Designing a nanobody against ArdR

The target is the antirestriction protein ArdR from Burkholderiales: MSLIDEARRWRQQWGYVGRGGVIVVFEGKAQGWVNELRNPERWQPGCVAFDEQGRSWTTIAGNERDGALMWLPNDPIKGE

The starting nanobody, numbered sequentially along the chain like the target: QVQLVESGGGLVQTGGSLRLSCAASGRSISNYYMGWFRQAPGKEREFVSSINSNGSRTFYANSVKGRFTISRDNAKNTVYLQMNSLKAEDTAVYYCAAFLDEGDTSVSAGYYDYWGQGTQVTVSS

All structures and binding effects described here are computed, not measured.

1. The first variant changes S to N at position 106, in the binder's CDR3, and scores below the starting design. S106 only grazes target residues Q31, G32 and W43, and with asparagine the complex cannot be modelled reliably. The larger amide may fit poorly here. The starting design stands as the current lead.

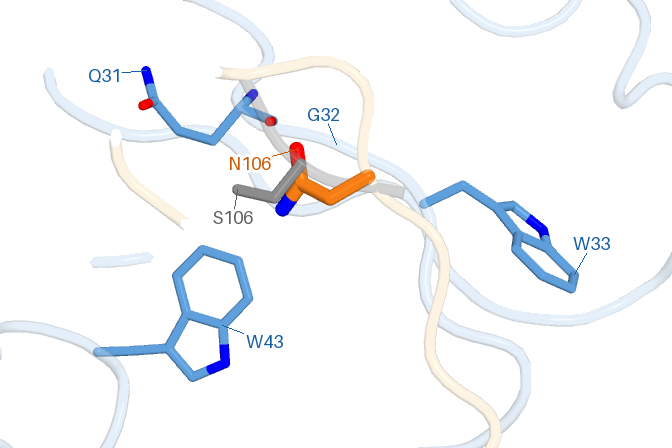
S to N at position 106 near target Q31, G32, W33 and W43, with the old side chain in gray, the new one in orange and target residues in blue. The close-ups each come from a single predicted structure, whose polar contacts are dashed; the text follows the consensus of the predictions, so the two can differ.

2. With S to A at position 106, the predicted effect is negative. Again no dependable binding geometry emerges. Because both a larger and a smaller residue fall short, size alone is an unlikely cause. Serine may help shape the loop, although its faint contacts do not explain the preference. It is retained.

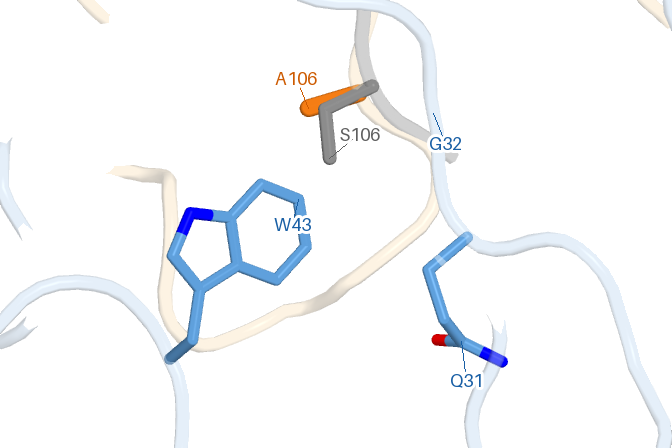
S to A at position 106, with target Q31, G32 and W43.

3. Changing D to L at position 113 in CDR3 greatly reduces predicted binding. D113 forms a salt bridge with target R42, and the leucine variant has no well-defined position on the target. Leucine is similar in shape but uncharged, so the missing charge pair is a plausible cause. D113 stays.

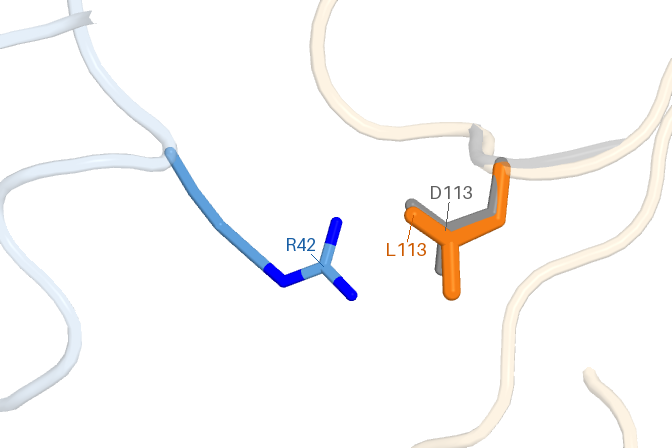
D to L at position 113 beside target R42, with the variant laid onto the earlier design's pose.

4. The mutation Y to R at position 111 in CDR3 scores below the current lead. Y111 lies against target R42 and W43, and its backbone hydrogen-bonds to R42. The arginine variant's placement is uncertain. Exchanging an aromatic ring for a positive charge beside a target arginine probably costs packing and adds repulsion, and the mutation is dropped.

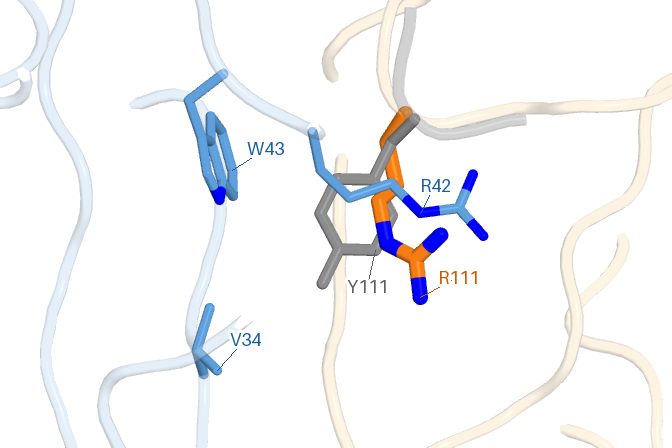
Y to R at position 111, with target V34, R42 and W43.

5. For F to H at position 59 in CDR2, predicted binding is improved. Phenylalanine rests against target W14 and Y16. Histidine keeps both contacts and adds a hydrogen bond to Y16, while binder T105 gains contact with W14. A flat ring with polar nitrogens appears to suit this spot because it can both pack and hydrogen-bond. This variant becomes the current lead.

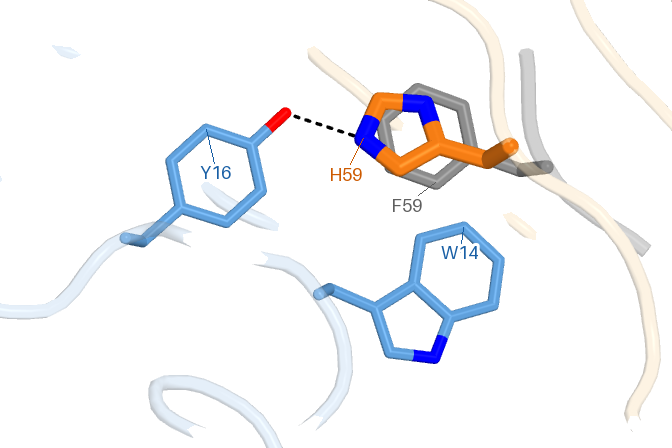
F to H at position 59, with target W14 and Y16.

6. Replacing Y with F at position 111 has a negative predicted effect. Phenylalanine preserves the packing against target R42 and W43 and the backbone hydrogen bond to R42. Elsewhere, binder R57 loses its hydrogen bond to the backbone of target G15, and binder T105 loses contact with W14. The local contacts do not reveal why the hydroxyl matters, but tyrosine is kept.

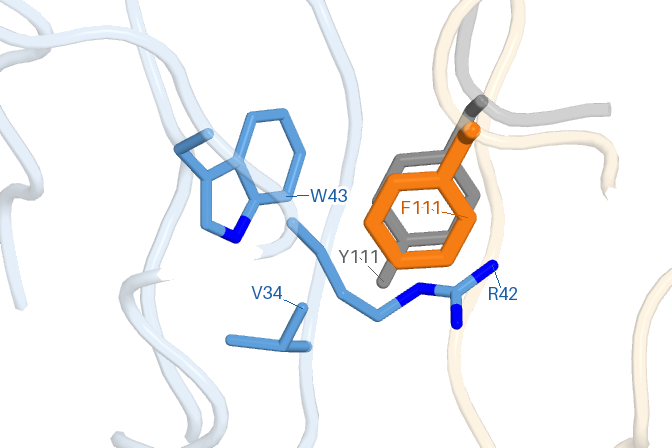
Y to F at position 111, with target V34, R42 and W43.

7. This variant combines E to S at position 102 with T to N at position 105, both in CDR3, and scores far below the current lead. E102 makes a salt bridge and a backbone hydrogen bond with target R38. T105 touches target W14 and Y16, hydrogen-bonds to Y16 and pairs its backbone with that of W33. The double mutant cannot be placed with confidence. Lost charge, a poorer fit at 105 or both could be responsible, and neither mutation is kept.

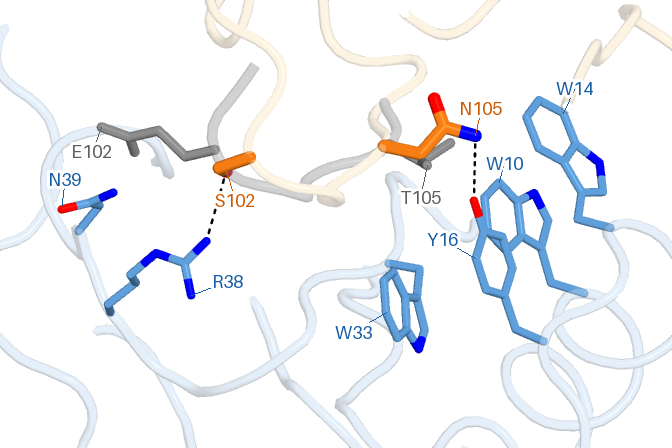
E to S at position 102 and T to N at position 105, with target W10, W14, Y16, W33, R38 and N39.

8. Pairing T to V at position 105 with V to M at position 107, also in CDR3, improves predicted binding. V105 gives up threonine's contacts with target W14 and Y16 but keeps the backbone hydrogen bond to W33. M107 retains valine's packing and backbone bond with target Q31, and its longer side chain meets W10 in place of W14. Binder H59 also reaches W10, and framework residue K65 meets W14.

Meanwhile, binder F47 leaves W14, R57 loses its bond to target G15, and E102 loses its salt bridge with target R38. The new packing around the tryptophans may outweigh these losses, though this variant cannot apportion the credit. Both mutations enter the current lead.

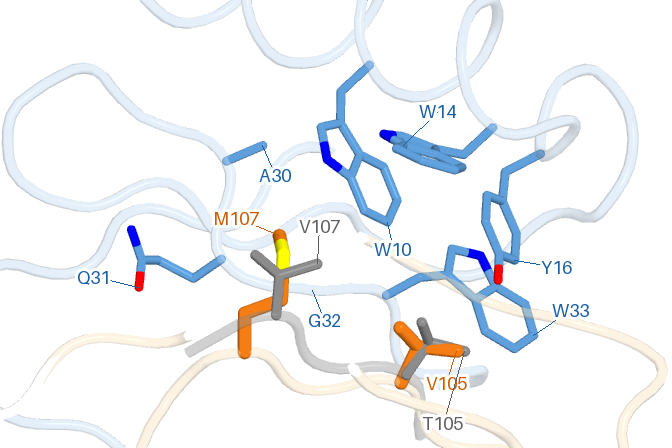
T to V at position 105 and V to M at position 107, with target W10, W14, Y16, Q31 and W33.

9. When R to Q at position 57 in CDR2 accompanies M to T at position 107, the predicted effect is strongly negative. R57 lies against target Y16, close to the like charge of target R19. Glutamine removes that charge but scarcely reaches either residue. T107 keeps the backbone bond to Q31, hydrogen-bonds to W10 and touches W14, but lacks methionine's packing against W10 and Q31. The binder's H59 loses W10 and its K65 loses W14.

Binder F47 regains W14, E102 recovers its salt bridge and S106 bonds to the backbone of Q31, evidently without making up the difference. Either mutation could be responsible, and both are discarded.

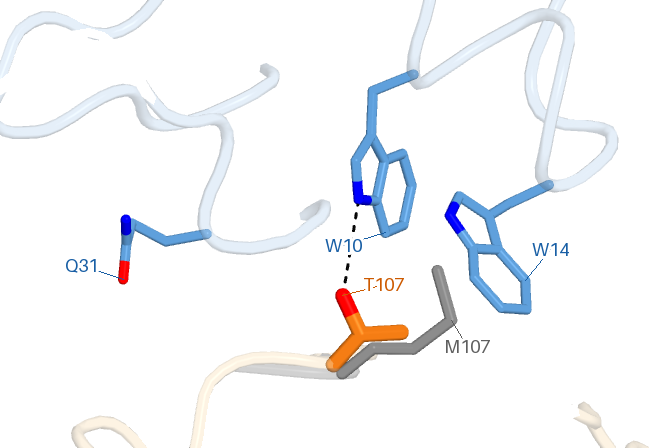
M to T at position 107, with target W10, W14 and Q31 and the old binder laid onto the new pose.

10. Next comes G to I at position 110 in CDR3, which scores above the current lead. Glycine has no side chain and only brushes target R42, whereas isoleucine settles against target W43. Covering more of this aromatic surface with a nonpolar group is the likely benefit. I110 is carried forward.

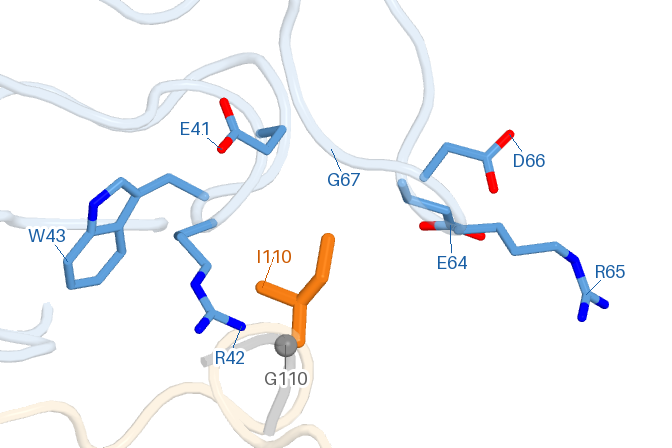
G to I at position 110, with target residues including E41, R42, W43 and R65.

11. With I to L at position 110, predicted binding is improved. Leucine extends the contact from target W43 alone to R42, W43 and Q44, and its backbone hydrogen-bonds to R42. Binder S108 also gains a hydrogen bond to the backbone of R42. Leucine has the same atoms as isoleucine but branches farther from the main chain, which may let the loop sit more snugly. This variant is now the current lead.

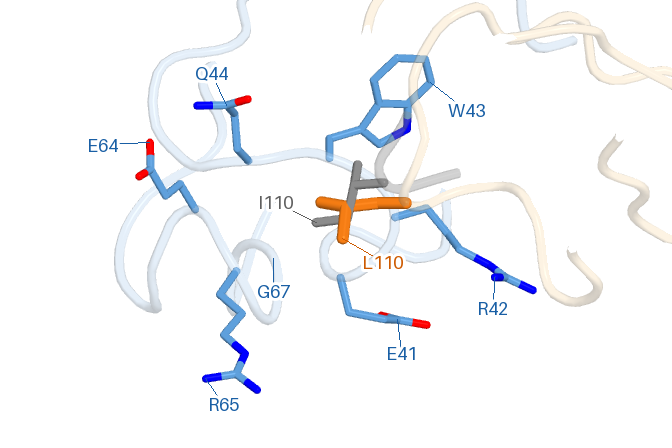
I to L at position 110, with target residues including R42, W43 and Q44.

12. A variant with M to I at position 107 scores far below the current lead. Isoleucine maintains the packing and backbone bond with target Q31 but does not reach W10. Binder H59 also loses W10, and binder K65 loses W14. Hydrophobicity alone seems insufficient here, and methionine's long, flexible chain may be what allows the contact with W10. M107 remains.

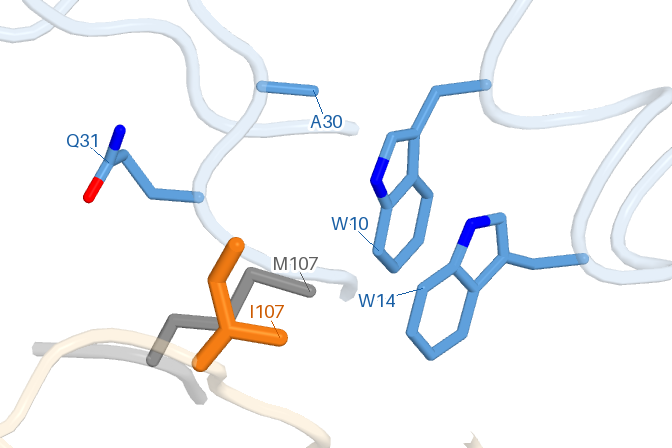
M to I at position 107, with target W10, W14, A30 and Q31.

13. Together, H to L at position 59 and G to F at position 103 in CDR3 reduce predicted binding. L59 still meets target W10 and W14 but loses both the packing and the hydrogen bond with Y16. F103, like glycine, hardly contacts target W33. Binder R57 gains a bond to the backbone of W14, but K65 loses W14, M107 loses W10, and the binder's E44 approaches the like-charged E64 of the target. The loss at Y16 may contribute, but the two mutations cannot be separated and neither is adopted.

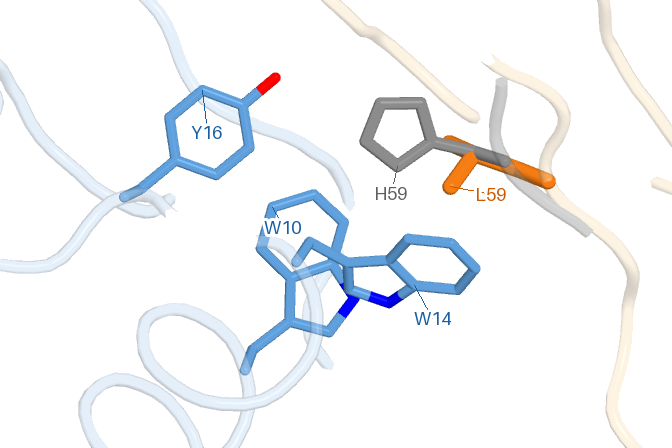
H to L at position 59, with target W10, W14 and Y16.

14. The predicted effect of V to F at position 105 is negative. Phenylalanine keeps the backbone bond to target W33 and adds contacts with W14 and G32. Binder R57 gains bonds to the backbones of target W14 and G15, and the backbone of E102 bonds to target N35. However, binder H59 loses its contact with W10 and all its interactions with Y16. The bulky ring probably disturbs the histidine at a cost greater than these gains, so V105 stays.

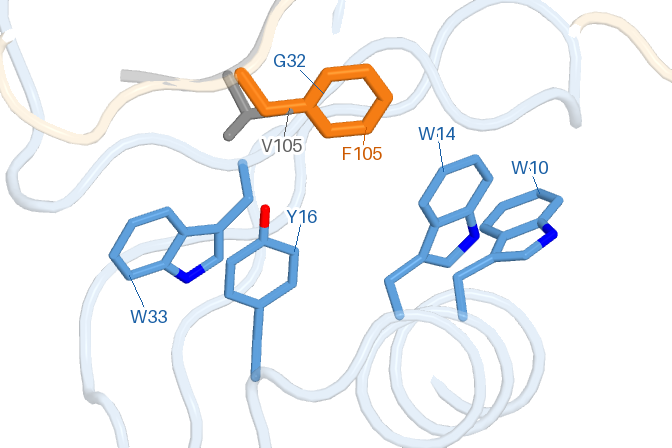
V to F at position 105, with target W10, W14, Y16, G32 and W33.

15. For D to G at position 104 in CDR3, predicted binding is reduced. D104 rests against target V34 and forms a salt bridge with R38, while glycine only skims W33 and V34. Binder R57 gains a bond to the backbone of W14, but S108 and L110 lose their hydrogen bonds to target R42, and L110 leaves Q44. Aspartate may both supply a complementary charge and steady the loop. It is retained.

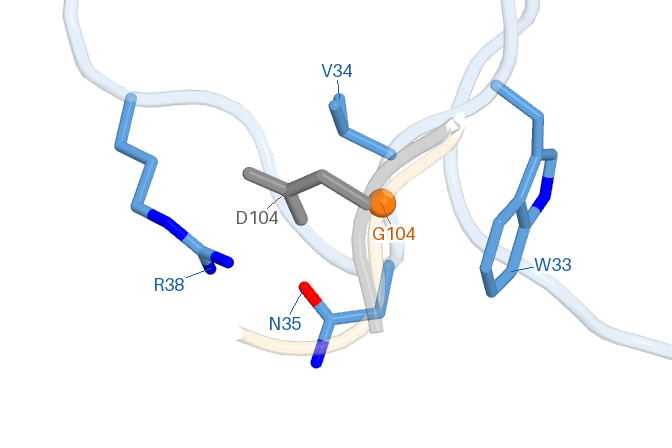
D to G at position 104, with target W33, V34, N35 and R38.

16. Changing S to A at position 108 in CDR3 leaves predicted binding essentially unchanged. Alanine preserves the contact with target W43 but cannot make serine's hydrogen bond to the backbone of R42. That bond appears to add little, perhaps because water can satisfy the same groups. The current lead keeps S108.

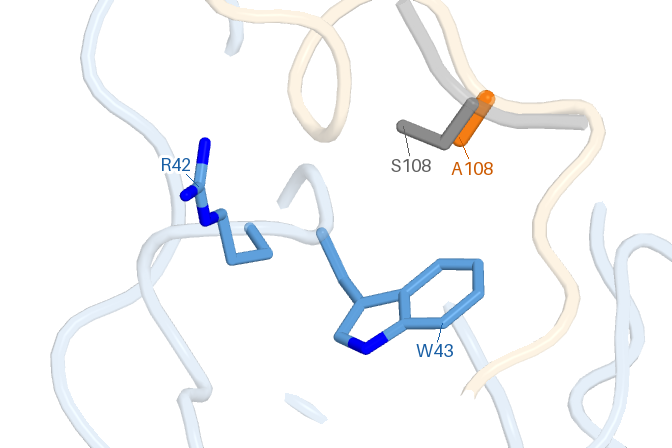
S to A at position 108, with target R42 and W43.

17. The mutation M to V at position 107 restores the starting residue and has a strongly negative predicted effect. Like isoleucine, valine holds its contacts with target Q31 but falls short of W10. Binder H59 loses its packing against Y16 and K65 loses W14, while R57 gains a bond to the backbone of W14. This single change shows that methionine matters to the prediction in the current lead, probably through its reach. It does not establish what V105 contributes. M107 is kept.

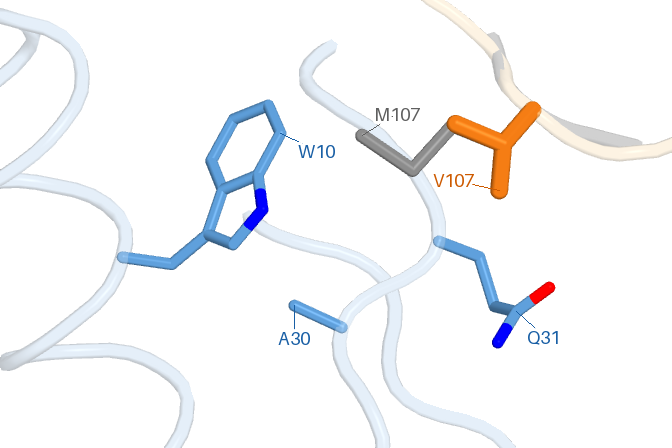
M to V at position 107, with target W10, A30 and Q31.

The best design overall is variant 11, which carries F to H at position 59, T to V at position 105, V to M at position 107 and G to L at position 110. Its predicted binding is greatly improved over the start, and its interface is modelled with confidence.

Its sequence is: QVQLVESGGGLVQTGGSLRLSCAASGRSISNYYMGWFRQAPGKEREFVSSINSNGSRTHYANSVKGRFTISRDNAKNTVYLQMNSLKAEDTAVYYCAAFLDEGDVSMSALYYDYWGQGTQVTVSS

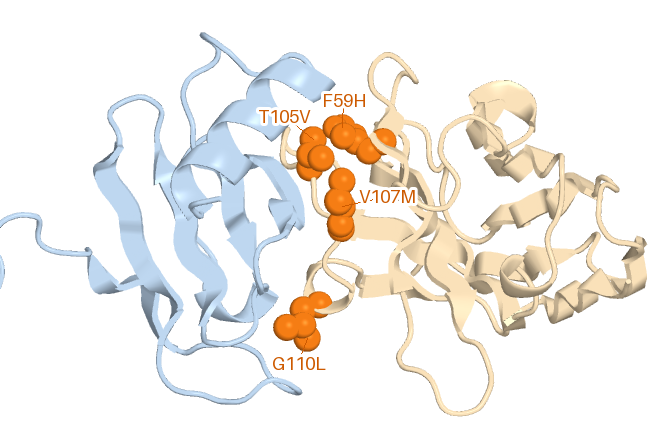
The whole final complex, with the target in pale blue, the binder in pale orange and the side chains that differ from the start as orange spheres.

Against ArdR, the predictions favor a binder that covers the aromatic patch of W10, W14 and Y16. At binder position 59, histidine offers both a ring and a hydrogen bond, with R57, Y60 and K65 completing the cover. CDR3 pairs its backbone with target W33 and Q31 through positions 105 and 107. A compact valine is favored over phenylalanine at 105, and 107 calls for the long, flexible side chain of methionine.

Around target R42, W43 and Q44, the predictions favor leucine at binder position 110 and tyrosine at 111, while 108 accepts serine or alanine. Aspartates at 104 and 113 complement target R38 and R42, and serine is the best residue tried at 106. The changes to avoid are removing either aspartate, replacing Y111 even with phenylalanine, adding an aromatic ring at 105, and putting a shorter, branched side chain at 107.